A minibinder against a bacterial DUF5069 domain-containing protein

The starting design is a helical minibinder of 83 residues that lays its second helix across a bacterial DUF5069 domain-containing protein. All structures and effects on binding described here are computed, and none is measured.

Target sequence: MNLDQVKRLAKDLRTDFPRSPAEPLADYAIAARALDKCRAEIAGWQGEYHYDCPLSRLFLDFAGISAEAFKAFVATGASDDEVADWIQEVAVKRDRIDIVRWSNGWREKRLSELDDRLVLHMEDYVQENLPPQSWQRIYRWFDIYDIEEKRIPV

Starting binder sequence: RRELEERQRRYFRERGSFDEGDPDYQRYLELADDYVHARFIRRLLEYQIRRSAELRRRYREQFEFFRRREERFLEEFLDFLEQ

Midway along that helix, binder residues F40 and L44 cover a largely nonpolar patch that includes the target's L111, V126, W135 and I138. Around them, the binder's D33, R39 and R43 form salt bridges with the target's R110, D116 and E123, respectively. Each variant is made from, and compared with, the best design so far, called the incumbent.

The first variant combines I41->N and Q62->R. I41, on the second helix, rests against target W135 and Q136, while Q62, on the third, has no lasting contact. Predicted binding is improved, and both mutations are kept. N41 and R62 form hydrogen bonds to the target backbone at Q136 and P132, respectively. Binder H37 also settles against Q136, and Q48 and the backbone of L44 gain hydrogen bonds to target Q127. Satisfying exposed polar groups probably helps, though neither mutation can be credited alone.

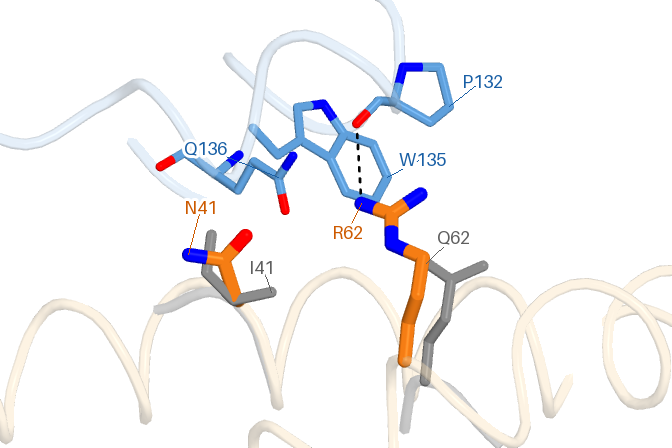
I41->N and Q62->R, with old side chains in gray, new ones in orange, and target P132, W135 and Q136 in blue. Each close-up shows one of several predicted models, with close polar atoms joined by dashes; the discussion ignores those that don't recur across predictions.

V36->Y changes a second-helix valine that lies against target L111 and S112. The variant is predicted to bind much more weakly, and no reliable bound arrangement emerges. A site that accommodates valine may lack room for an aromatic ring.

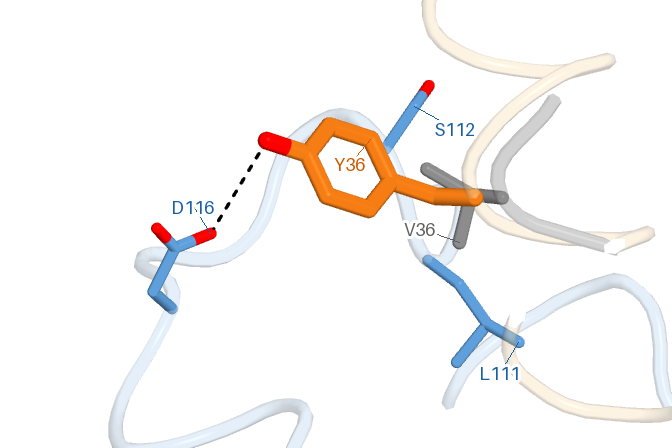
V36->Y beside target L111, S112 and D116.

Farther along the helix, L45->A shortens a leucine that touches target W135. Predicted binding is greatly reduced, and the binder's placement becomes uncertain. Alanine is probably too short to cover the tryptophan ring as leucine does.

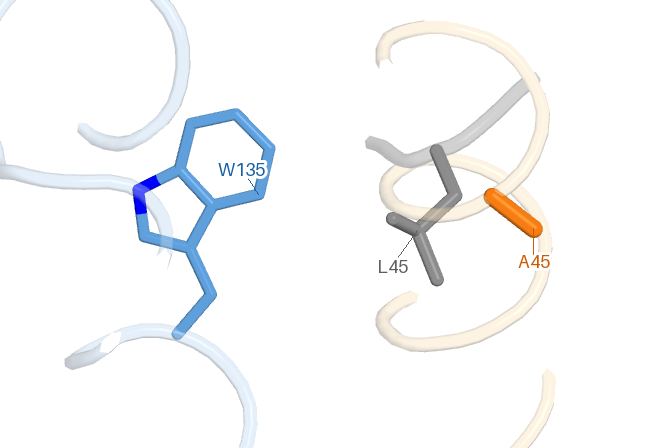
L45->A beside target W135.

A32->K puts a long, charged side chain where the second helix only grazes target S112. This is a far poorer predicted binder, with no dependable model of the complex. Lysine may crowd the target surface, although the faint original contact offers little explanation.

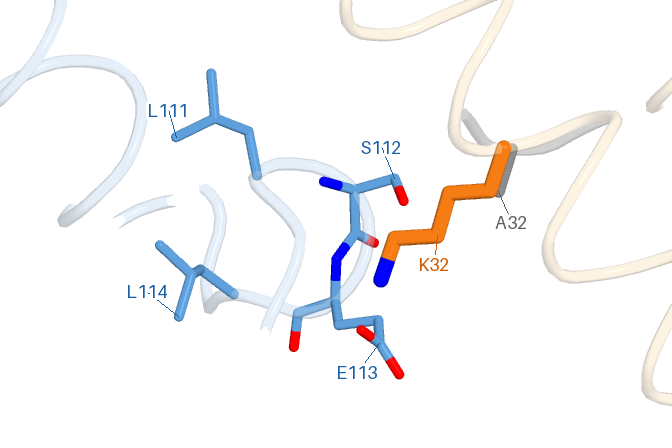
A32->K overlaid on the earlier design's pose, with target L111, S112, E113 and L114.

R39->M replaces the second-helix arginine that pairs with target D116. The variant is predicted to bind more tightly and becomes the incumbent. M39 makes no persistent contact, while binder F40 shifts its packing from target V126 to V119. The contacts do not readily explain the gain, but they suggest that this salt bridge is dispensable, as can happen when water competes for both charges.

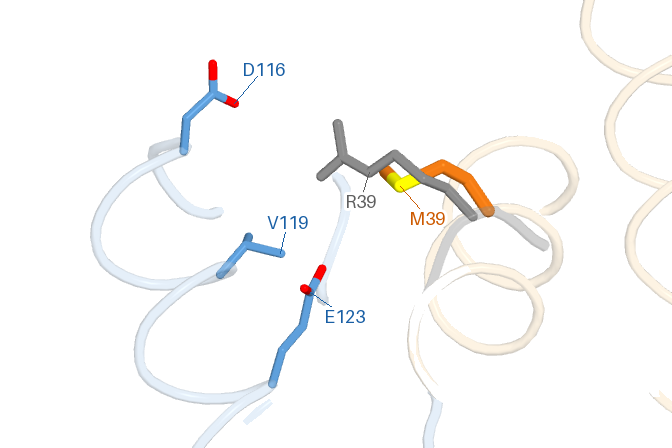
R39->M with target D116, V119 and E123.

On the third helix, F66->L exchanges a ring that leans on target Q136 for a smaller, branched group. The mutation is predicted to impair binding severely, leaving the complex poorly defined. So modest a contact hardly accounts for this, and the ring may also help hold the binder's own helices together.

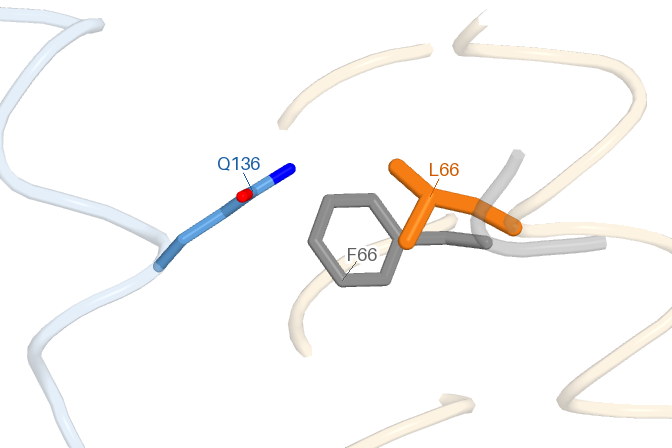
F66->L beside target Q136.

F40->Y adds a hydroxyl to the central ring, which nestles among target L111, V119, E123 and I138. Predicted binding falls sharply, and the binder cannot be placed with confidence. The hydroxyl probably meets a nonpolar surface that offers neither space nor a hydrogen-bond partner.

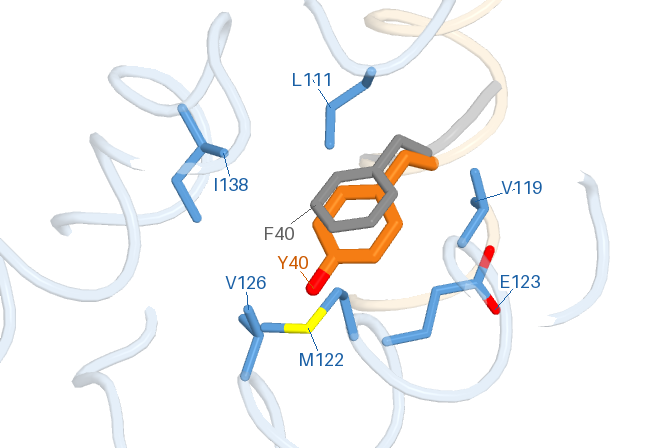
F40->Y overlaid on the earlier design's pose, with target L111, V119, M122, E123, V126 and I138.

Y47->E alters a second-helix tyrosine lying against target Q127. The result is a much poorer predicted binder. E47 still touches Q127, binder R1 gains a salt bridge with target D116, and binder N41 packs against target Q136, while F40 moves from target V119 back to V126. These additions evidently do not compensate, perhaps because glutamate buries less surface than tyrosine and brings negative charge toward an already acidic target helix.

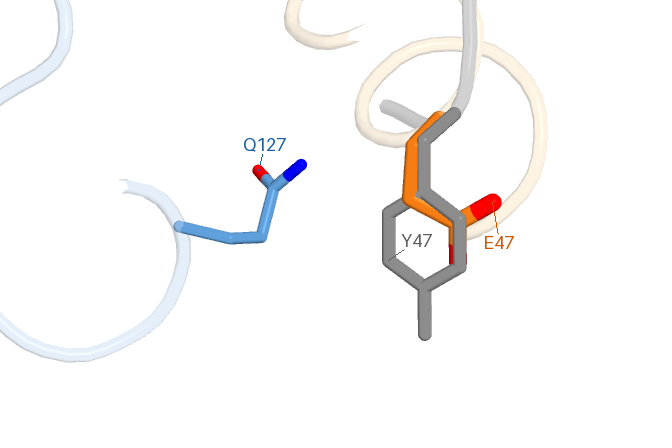
Y47->E beside target Q127.

F40->S places a small polar group where the binder's phenylalanine meets target L111, V119, E123 and I138. Binding is predicted to be far weaker, with no well-defined complex. Serine presumably leaves the nonpolar hollow unfilled.

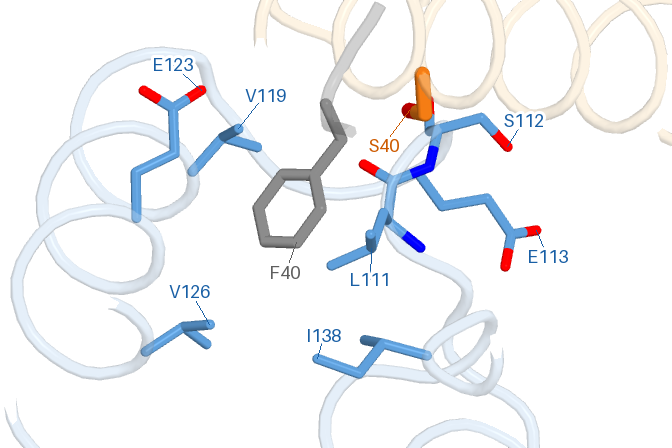
F40->S overlaid on the earlier design's pose, with target residues including L111, V119, E123 and I138.

The next variant pairs F40->M with L44->I. F40 occupies that hollow, and L44, one turn away, contacts target E123, V126, Q127 and W135, with its backbone hydrogen-bonded to Q127. Predicted binding is reduced. M40 keeps the ring's contacts except V119, and I44 keeps the leucine's packing partners but loses the hydrogen bond. Nonpolar character seems to preserve the general arrangement without reproducing the fit, though the loss cannot be assigned to either mutation.

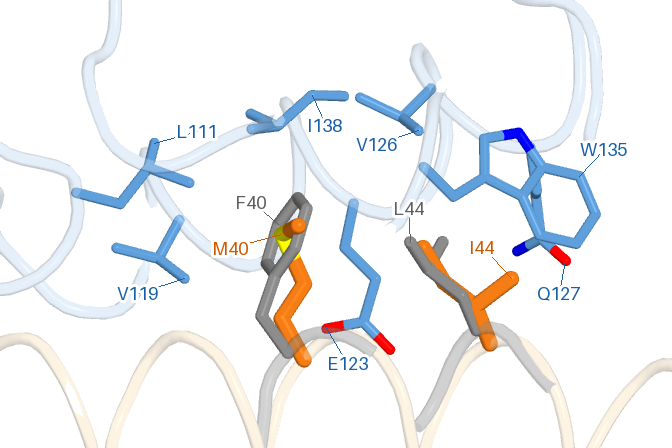
F40->M and L44->I with target L111, V119, E123, V126, Q127, W135 and I138.

F40->L with L44->I changes the same two residues, which together span the patch from target L111 to W135. This variant is predicted to bind much more weakly than the incumbent, and its docking is uncertain. Since the preceding variant also carries I44, leucine appears to suit position 40 less than methionine does in that setting, possibly because it is shorter and less adaptable.

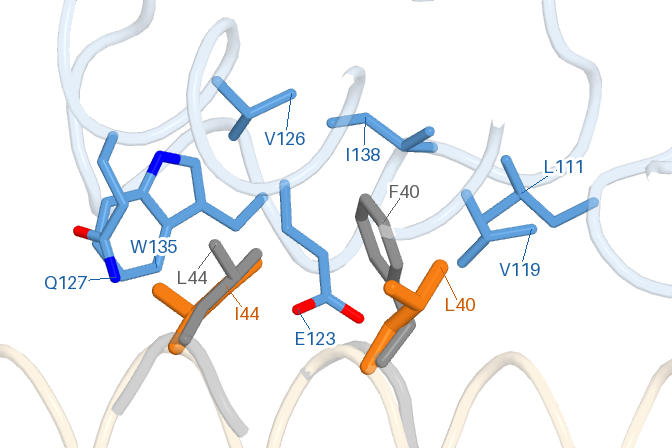
F40->L and L44->I overlaid on the earlier design's pose, with target residues including L111, V119, V126 and W135.

L44->K introduces a charge where the binder's leucine touches target E123, V126, Q127 and W135. Predicted binding is strongly impaired, and no trustworthy pose remains. Although E123 might offer a salt bridge, burying an amino group beside valine and tryptophan probably costs more than such a pairing could return.

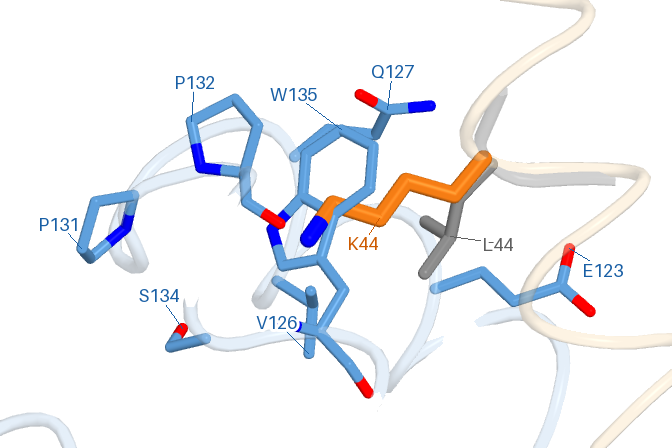
L44->K overlaid on the earlier design's pose, with target residues including E123, V126, Q127 and W135.

A32->S and H37->W are made together on the second helix. A32 brushes target S112, while H37 forms a hydrogen bond to the backbone of target Q136 and lies against Q136 and Y139. The pair yields a far poorer predicted binder whose position is unresolved. Tryptophan may be too bulky to preserve the histidine's hydrogen bond, but the serine could also contribute.

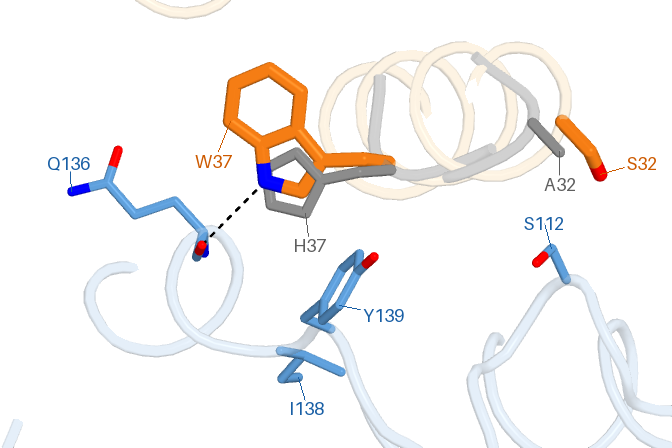
A32->S and H37->W with target S112, Q136, I138 and Y139.

N41->Y and L44->Y replace the asparagine bonded to the backbone of target Q136 and the leucine seated among target E123, V126, Q127 and W135. Predicted binding drops steeply, without a credible bound structure. Two large rings on the contact face could hold the helix away from the target, although their separate effects are unknown.

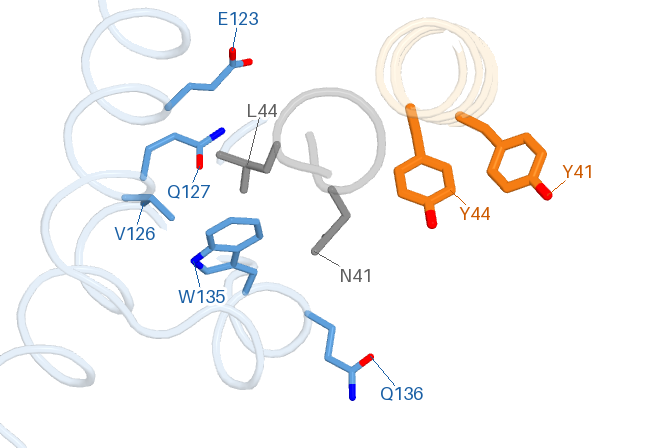
N41->Y and L44->Y overlaid on the earlier design's pose, with target E123, V126, Q127, W135 and Q136.

On the first helix, E5->R reverses the charge of a glutamate close to target D116. The mutation is predicted to improve binding and is carried forward. R5 forms a salt bridge with D116, binder D33 gains a hydrogen bond to target S112, and F40 extends its packing to target M122 and V126. The likely cause is that repulsion gives way to attraction, at an aspartate that lost its earlier partner with R39->M.

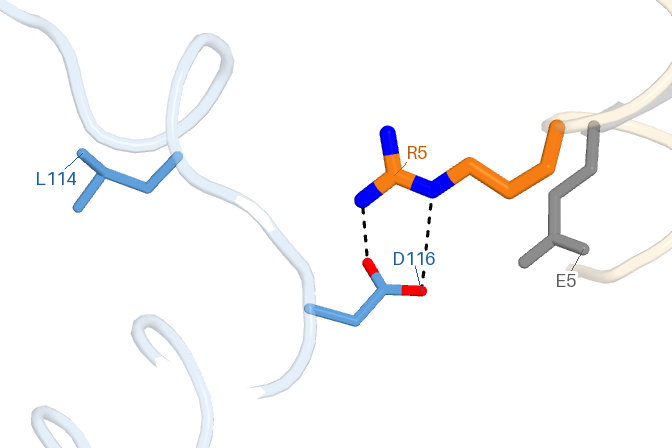
E5->R beside target L114 and D116.

L29->R changes a second-helix leucine that has no regular contact with the target. Predicted binding is essentially unchanged, so the incumbent stays. R29 forms a salt bridge with target E113 but also approaches target R110, and the attraction and repulsion may cancel.

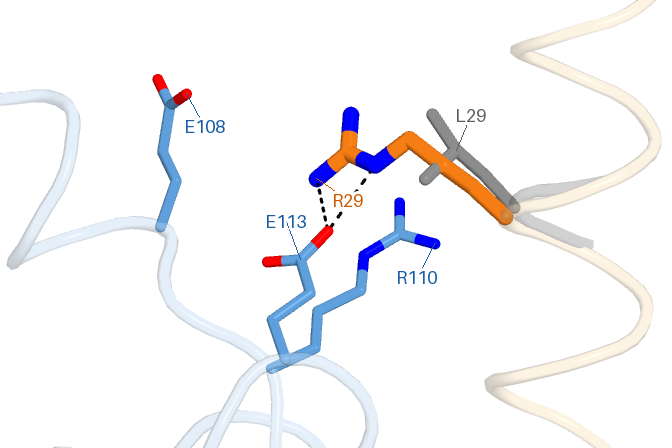
L29->R with target E108, R110 and E113.

D34->L removes a charge from another second-helix position without a stable target contact. The variant is predicted to bind about as well as the incumbent and is not retained. L34 likewise finds no partner on the target, which probably explains the indifference.

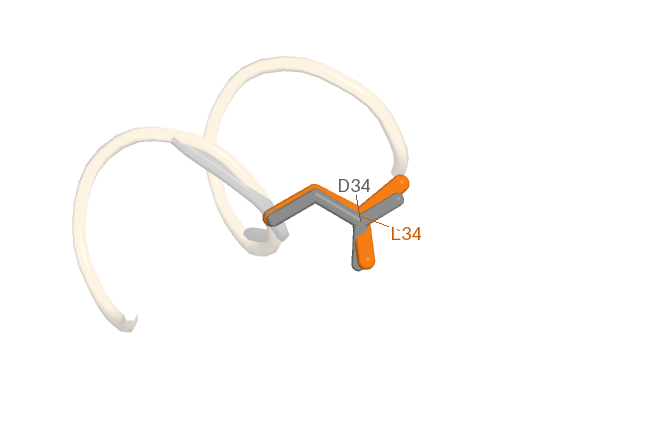
D34->L, with no target residue close enough to be drawn.

L44->A trims the binder leucine that meets target E123, V126, Q127 and W135. Much weaker binding is predicted, and the bound arrangement is in doubt. Alanine probably leaves a gap. Taken with the other variants at this position, the result suggests a need for nonpolar bulk of a particular shape.

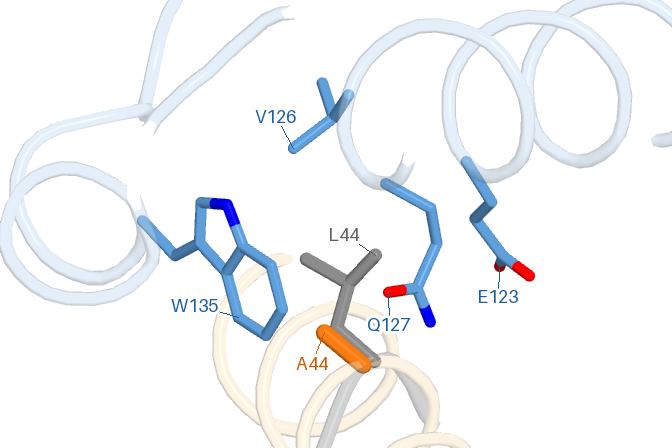
L44->A overlaid on the earlier design's pose, with target E123, V126, Q127 and W135.

The best design overall carries E5->R, R39->M, I41->N and Q62->R. It is a far better predicted binder than the starting design, and its interface is modelled with confidence. In that model, binder Y59 rests on target P132, while F66 is no longer among the direct contacts.

Final binder sequence: RRELRERQRRYFRERGSFDEGDPDYQRYLELADDYVHAMFNRRLLEYQIRRSAELRRRYRERFEFFRRREERFLEEFLDFLEQ

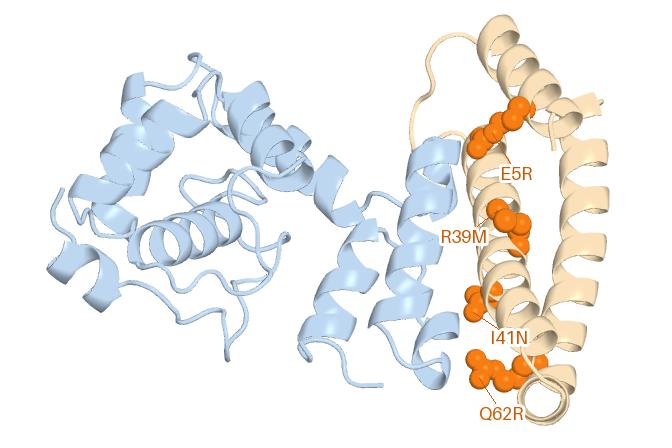
The final complex, with the target in pale blue, the binder in pale orange, and side chains that differ from the start as orange spheres.

For this target, the predictions favor a helix with a closely fitted nonpolar face. Phenylalanine at binder position 40 fills the hollow around target L111, V119 and I138, and leucine at 44 lies against V126 and W135. They are supported by a compact valine at 36, a leucine at 45 covering W135, and a tyrosine at 47 against Q127. Alanine at 32 and phenylalanine at 66 are also best retained, for less evident reasons.

Around this core, the predictions favor polar side chains at binder positions 37, 41 and 62 that can bond to the target backbone at Q136 and P132, with glutamine at 48 bonding to Q127. They also favor complementary charges, with binder R5, D33 and R43 facing target D116, R110 and E123. They argue against shrinking the core residues, giving them polar or charged groups, adding bulk at 32 or 36, and placing an acidic residue at 5 or 47. An extra salt bridge alone is no assurance of tighter predicted binding.